# Reshaping a nanobody against a PemK/MazF family toxin

We start with a nanobody whose three CDR loops gather around a helix near the end of its target, a PemK/MazF family toxin from a type II toxin-antitoxin system of Micrococcaceae. Every structure and outcome here is a prediction, with no binding experiment behind it.

The target: MPPEQNRTTHPRRPVVVLTGDHKNDDSDWPIVVVCPVSSGAQVSEYDVRIPANTGGLSSKGWARVCLIQPLDKAFLDDRIGQLEANMVDQLMANYLGYLGAI

The starting nanobody: QVQLQESGGGLVQPGGSLRLSCAASGSTSGLFAMGWYRQDPGKGRELVALILSGGFTIYAGSVKGRFTISRDNAKNTVYLEMSSLKPEDTAVYYCNALRLLPGPGFEQFWGQGTQVTVSS

In silico complex, binder last:
Amino acid sequence: MPPEQNRTTHPRRPVVVLTGDHKNDDSDWPIVVVCPVSSGAQVSEYDVRIPANTGGLSSKGWARVCLIQPLDKAFLDDRIGQLEANMVDQLMANYLGYLGAI
Amino acid sequence: QVQLQESGGGLVQPGGSLRLSCAASGSTSGLFAMGWYRQDPGKGRELVALILSGGFTIYAGSVKGRFTISRDNAKNTVYLEMSSLKPEDTAVYYCNALRLLPGPGFEQFWGQGTQVTVSS
């Protein structure tokens, strides 16, 4: 999550952008809300598994719900795909659970 | 601003049915969930049901199998079909809508509430 050993280098990770298109496309609004995706083992009960070849990912990964965070749009690279609505809903449901809202 | 208007509450006998409606108006873009909480006098609000924008539904254990939440996206309206009603379901039912904040968390909007009374 934080920058790696090189202070000027940000690690490139896929993210799921959760904010709506209106805010995302607004050039005067500098922030999006994202959920990081990474490979490896499930770390949290709130992680949502993303199968291989889904949403632009070639290999399986985990949406790390506990790391949902605002991000400056300047850190975003290319759009690599789109998740289906039911998977985004699962991600949001897990976020509500993590926050204690449900 | 999001405004929520509930309707459909009332008095019903045990075992009966009611249908609640909630219409959302105003700045409704970005809502990712809508649903219902209920509250007894002197207690906090408890979840009844939520429906997320992709159709995923969440129910409190006490209402599973008896209540069904649905939405009509064209009308920005959610419905709660309540069946096999029990006296324990007596409460004020509040429509709720959730919007993602730019920071952590979410923004909540509430309706005025509609009374449901289940009594002989």

Numbering is sequential along each chain, not an antibody scheme. The binder's F32, L52, L98 and F106 cover the helix, among them contacting target M92, A93, L96 and L99. In CDR2, the backbones of G54, G55 and F56 hydrogen-bond to target D89. In CDR3, L100 reaches target L18, T19 and V33, and P102 meets target W29. Framework residues Y37 and L47 hold the toxin's tail, A101 and I102.

Each design mutates the nanobody and is compared with the best so far, which we call the reference.

## L50A, L52I and G54K

All three mutations fall in CDR2. L50 grazes target L96 and I102, L52 rests on target D89, M92 and A93, and G54 bonds to that aspartate. The combination is predicted to be severely damaging. No reliable pose emerges, so we have no new contacts to read, and the starting design remains the reference.

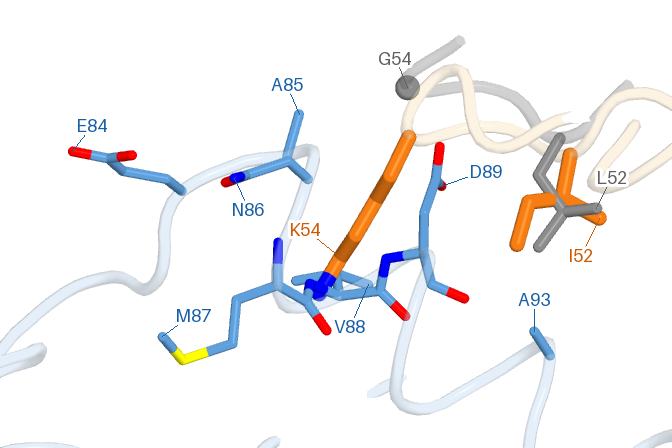
L52I and G54K overlaid on the reference pose near target A85, D89 and A93, with old side chains gray, new ones orange and target residues blue. Here and below, any dashes link polar atoms that lie close in one sampled model; the discussion ignores those that don't recur across predictions.

## F32L, L52V and G105M

This design alters every CDR. F32 lies against target M92 and L96, L52 shares that helix face, and the G105 backbone bonds to target Y95. The predicted effect is very damaging, and the nanobody cannot be placed with confidence. Shrinking two hydrophobic side chains may leave the helix poorly covered, though losing the glycine could also matter.

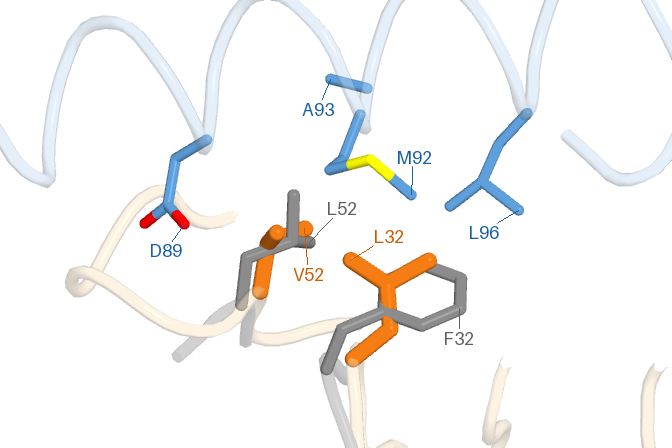
L52V and F32L on the reference pose, beside target D89, M92, A93 and L96.

## G54N and F106V

G54 helps hold target D89, while F106 in CDR3 covers target L96, L99 and A101. Changing both is predicted to be strongly damaging. Without a dependable pose, we cannot tell which mutation is responsible.

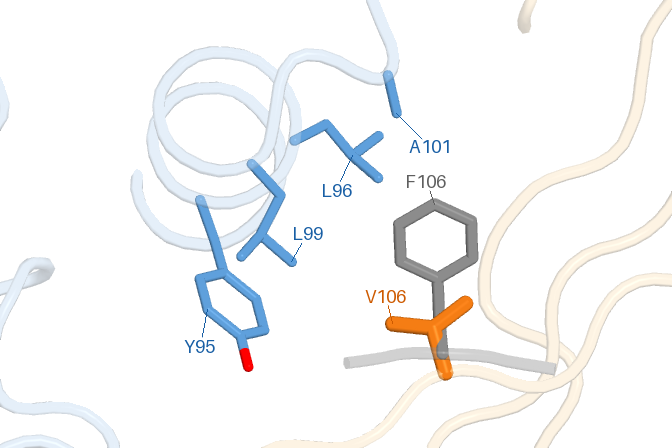
F106V on the reference pose, with target Y95, L96, L99 and A101.

## L52F and S53R

In CDR2, L52 contacts target D89, M92 and A93, and S53 only skims that aspartate. This pair is predicted to be advantageous and becomes the reference. F52 keeps the leucine's partners and adds target L96, whereas R53 merely brushes target L18 and D89. Broader coverage of the helix by the ring is the likely explanation, although the mutations are not tested apart.

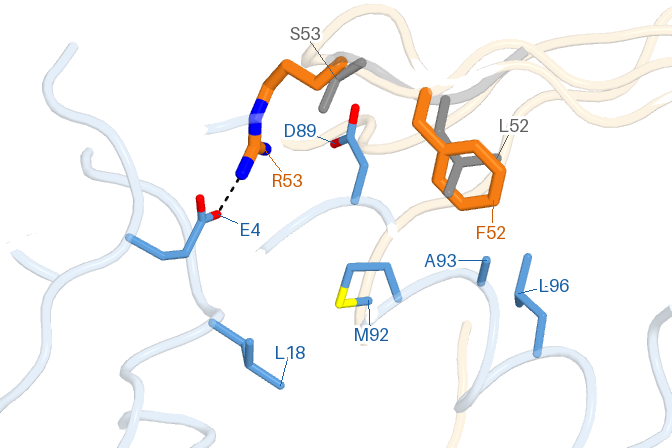
L52F and S53R with target L18, D89, M92, A93 and L96.

## G54N, G55H and L100Y

Both CDR2 glycines offer their backbones to target D89, and L100 sits among target L18, T19, V33 and Y95. Replacing all three is predicted to be highly damaging, with no convincing pose. Glycine permits backbone angles that other residues resist, so the turn may be strained. The tyrosine may also fit the leucine's site poorly.

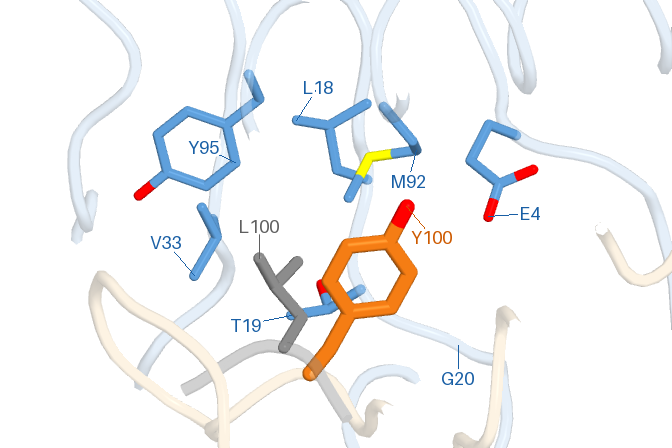
L100Y on the reference pose, among target L18, T19, V33 and Y95.

## F52L and L100K

Here F52, which spans target D89, M92, A93 and L96, reverts to leucine, and L100, against target L18 and V33, becomes lysine. The prediction is severely damaging, and the pose is uncertain. Because the starting design docks with L52, suspicion falls mainly on K100, which would bring a charge into a largely hydrophobic patch.

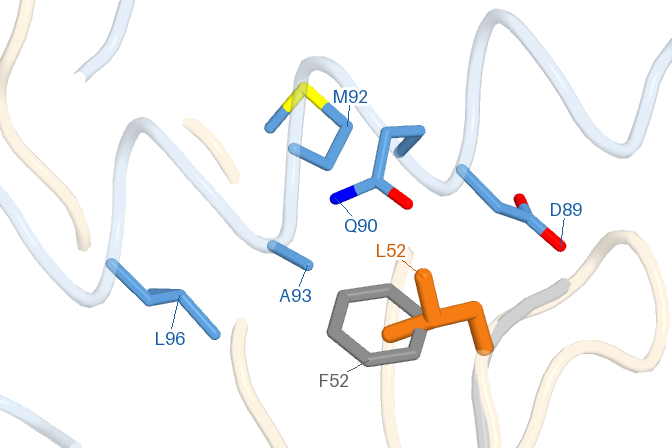
F52L on the reference pose, facing target D89, M92, A93 and L96.

## F52T and G54N

Next come the ring on the target helix and the glycine bonded to target D89. This design is predicted to be very damaging and yields no trustworthy pose. Small, polar threonine probably cannot replace the ring's packing, and asparagine may disturb the turn.

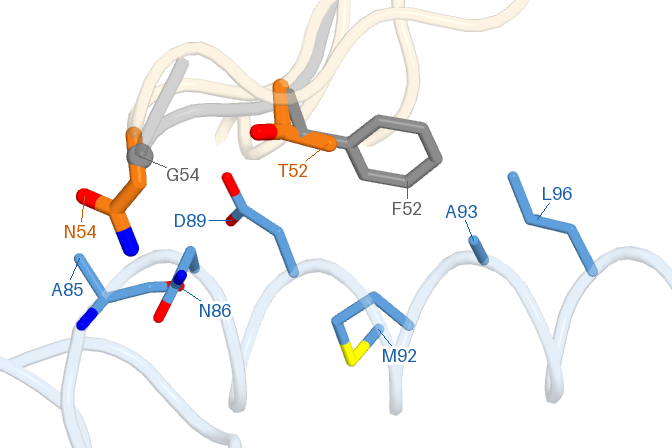
F52T and G54N on the reference pose, near target A85, D89, M92 and L96.

## F56L and G103S

F56 in CDR2 leans on target D89 and A93, and G103 in CDR3 lightly touches target P70. The mutations are predicted to be advantageous, and we carry both forward. L56 retains the packing and backbone bond to target D89 but gives up A93. S103 has no lasting contact, and binder Y37 loses its bond to the target A101 backbone. These contacts do not explain the gain.

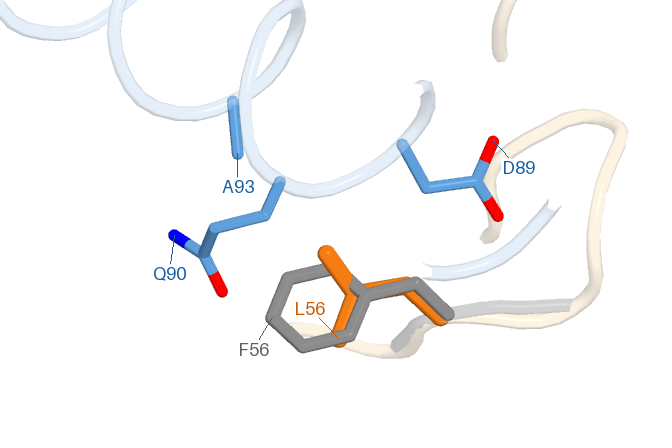
F56L beside target D89, Q90 and A93.

## S29D, P104A and F106V

S29 in CDR1 grazes target H22. In CDR3, P104 grazes target Y95, and F106 covers target L96, L99 and A101. Together, the changes are predicted to be advantageous, giving us a new reference.

D29 stays peripheral, but A104 now nestles against target V33, I68 and Q69 and makes a backbone bond to Y95, while binder G105 loses its own. V106 meets target Y95, L96 and L99. Binder L100 trades target T19 and Y95 for M92, and binder Y37 regains its bond to the tail. Removing proline frees a backbone NH and may let CDR3 settle closer, though no mutation is isolated. Notice that F106V also appeared in a damaging pair, which now casts more suspicion on its partner there, G54N.

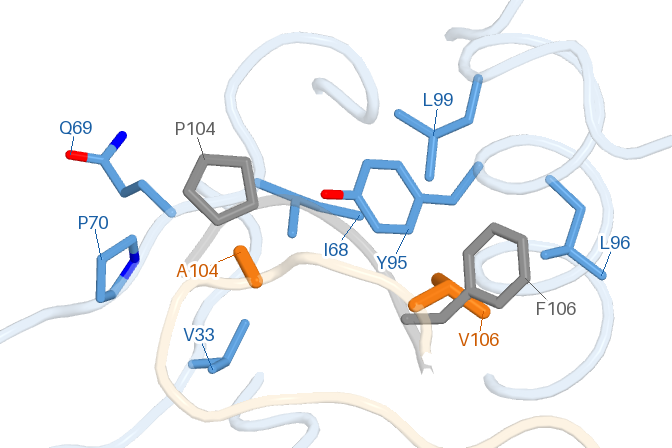
F106V and P104A with target V33, I68, Q69, Y95, L96 and L99.

## G54N and A104L

G54 bonds to target D89, and A104 occupies its niche by target V33, I68 and Q69. Enlarging both is predicted to be strongly damaging, leaving no reliable pose. Leucine may overfill the niche, but G54N could account for the loss by itself.

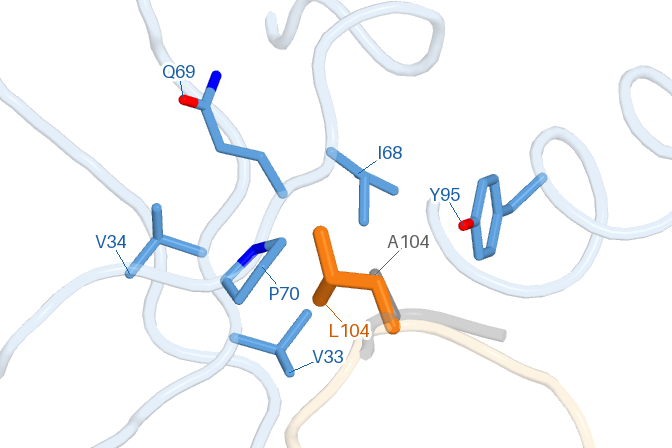
A104L on the reference pose, near target V33, I68, Q69 and Y95.

## F52Y and L98Y

F52 in CDR2 and L98 in CDR3 both press on target L96. With tyrosine at each, the predicted outcome is highly damaging and the placement unresolved. One possible cost is burying hydroxyl groups against a hydrophobic helix face without hydrogen-bond partners.

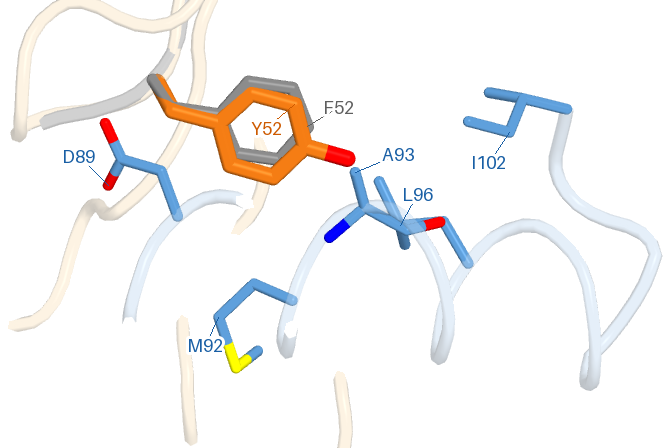
F52Y on the reference pose, with target D89, M92, A93, L96 and I102.

## D29Y and S103W

These positions lie at the rim, where D29 brushes target H22 and S103 now brushes target P70. The aromatic replacements are predicted to be tolerated, with essentially no change, so the reference stands. Y29 rests on target H22 and K23, while W103 still hardly engages P70. The rim seems to have room for bulk without rewarding it.

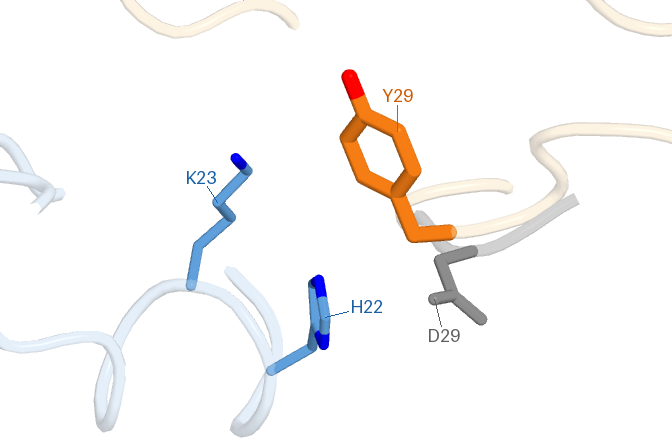
D29Y beside target H22 and K23.

## G54D and G55A

This design changes only the two glycines whose backbones hold target D89. It is predicted to be severely damaging, and no credible pose remains. This is our most direct evidence that the turn matters. Side chains may distort it, and D54 would put a negative charge near the target's aspartate.

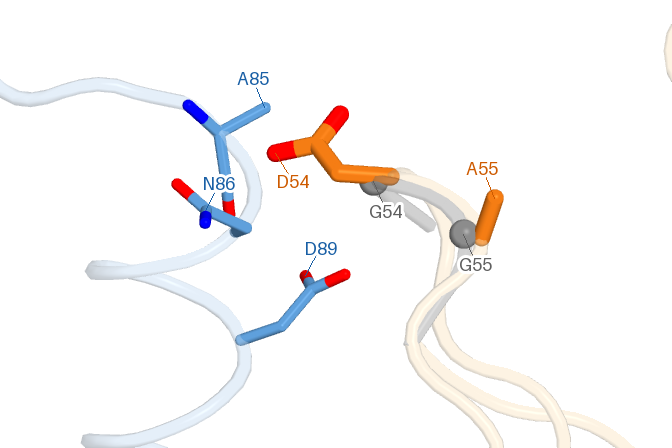
G54D and G55A on the reference pose, by target A85, N86 and D89.

## G54A, L100Y and A104G

G54 holds target D89, L100 contacts target L18, V33 and M92, and A104 fits against target V33, I68 and Q69. The set is predicted to be very damaging. A54 keeps the backbone bond and adds target A85, but Y100 retains only target L18. G104 loses the alanine's packing and hydrogen bond, just skimming target P70 and Y95. The loss therefore seems to lie largely in CDR3.

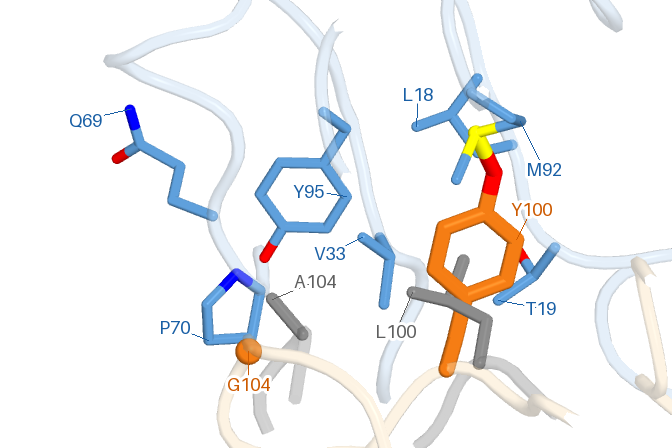
L100Y and A104G with target L18, V33, Q69, P70, M92 and Y95.

## F52V and G54T

We return to F52, across target D89, M92, A93 and L96, and to G54, bonded to that aspartate. This pair is predicted to be damaging, though less drastically. T54 keeps the backbone bond, adds another hydrogen bond to target D89 and touches A85. V52, however, reaches only target D89. The extra polar contact apparently cannot repay the lost hydrophobic packing.

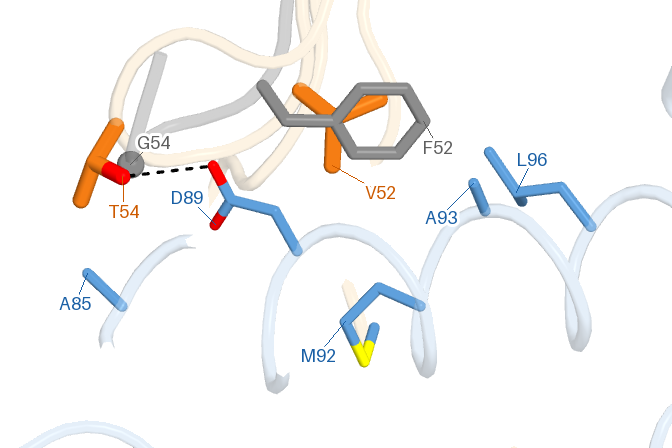
F52V and G54T with target A85, D89, M92, A93 and L96.

## T28I and L56Y

T28 in CDR1 has no persistent partner, while L56 lies against target D89 and bonds to it through the backbone. The mutations are predicted to be tolerated, about level with the reference, which we keep. I28 remains unengaged, and Y56 preserves the contacts and adds target A93. Position 56 may matter mostly for its backbone.

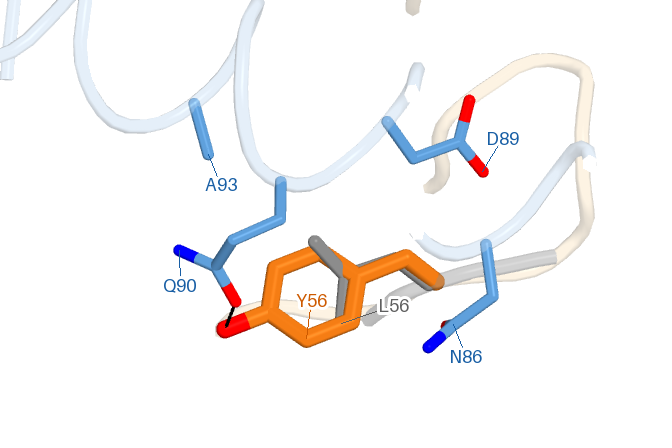
L56Y near target N86, D89, Q90 and A93.

## F52M and L98F

F52 and L98 share target L96 on the helix. This exchange is predicted to be tolerated, with no clear gain or loss, and is not carried forward. M52 holds target D89, M92 and A93 but loses L96, while F98 covers target L96 and A101. Compared with the double tyrosine design, this suggests that the surface accepts different shapes more readily than added polarity.

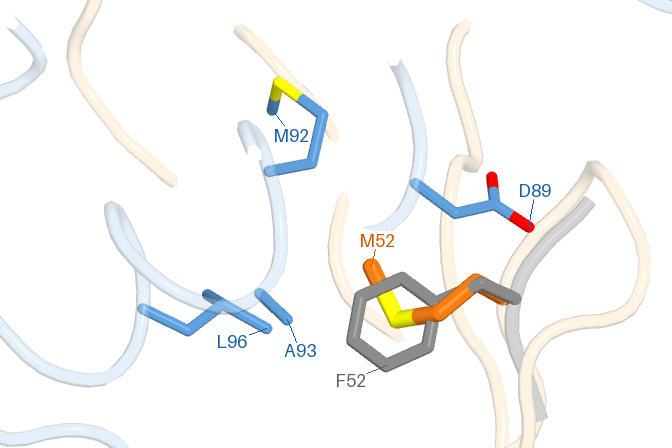
F52M facing target D89, M92, A93 and L96.

## S29D, L52F, S53R, F56L, G103S, P104A and F106V

The best design overall carries these seven mutations. Together they are predicted to be strongly advantageous over the start, with a confidently modelled interface.

Its sequence: QVQLQESGGGLVQPGGSLRLSCAASGSTDGLFAMGWYRQDPGKGRELVALIFRGGLTIYAGSVKGRFTISRDNAKNTVYLEMSSLKPEDTAVYYCNALRLLPSAGVEQFWGQGTQVTVSS

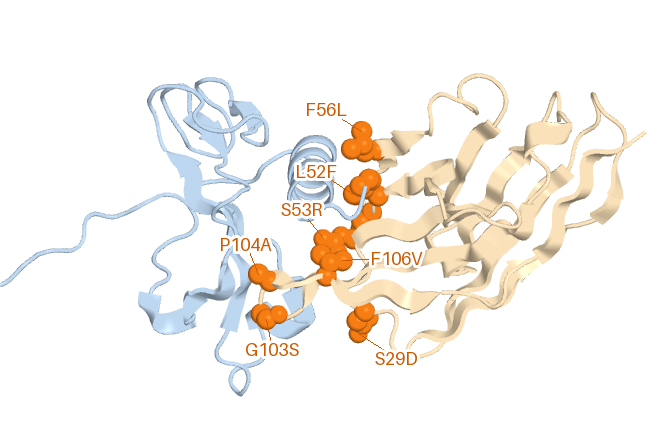
The final complex, with the target pale blue, the binder pale orange and side chains that differ from the start as orange spheres.

## What this target wants

The predictions favor hydrophobic coverage of target M92, A93, L96 and L99, supplied by binder F32, F52, L98 and V106. Position 52 suits a sizeable nonpolar side chain: phenylalanine, or methionine alongside F98. Designs with valine, isoleucine, threonine or tyrosine there all fare worse, though always in company with other mutations.

At target D89, they favor backbone hydrogen bonds from binder positions 54 to 56, with both glycines kept. Every design that replaces G54 loses ground, although none changes it alone.

In CDR3, they favor leucine over lysine or tyrosine at 100, and alanine at 104, small enough to tuck against target V33, I68 and Q69. Binder P102 on target W29, and binder Y37 and L47 on the tail, complete the interface but are never varied. Rim positions 28, 29 and 103 appear permissive. What to avoid, by these predictions, is disturbing the glycine turn, thinning the packing on the helix, or bringing polar groups into the hydrophobic center.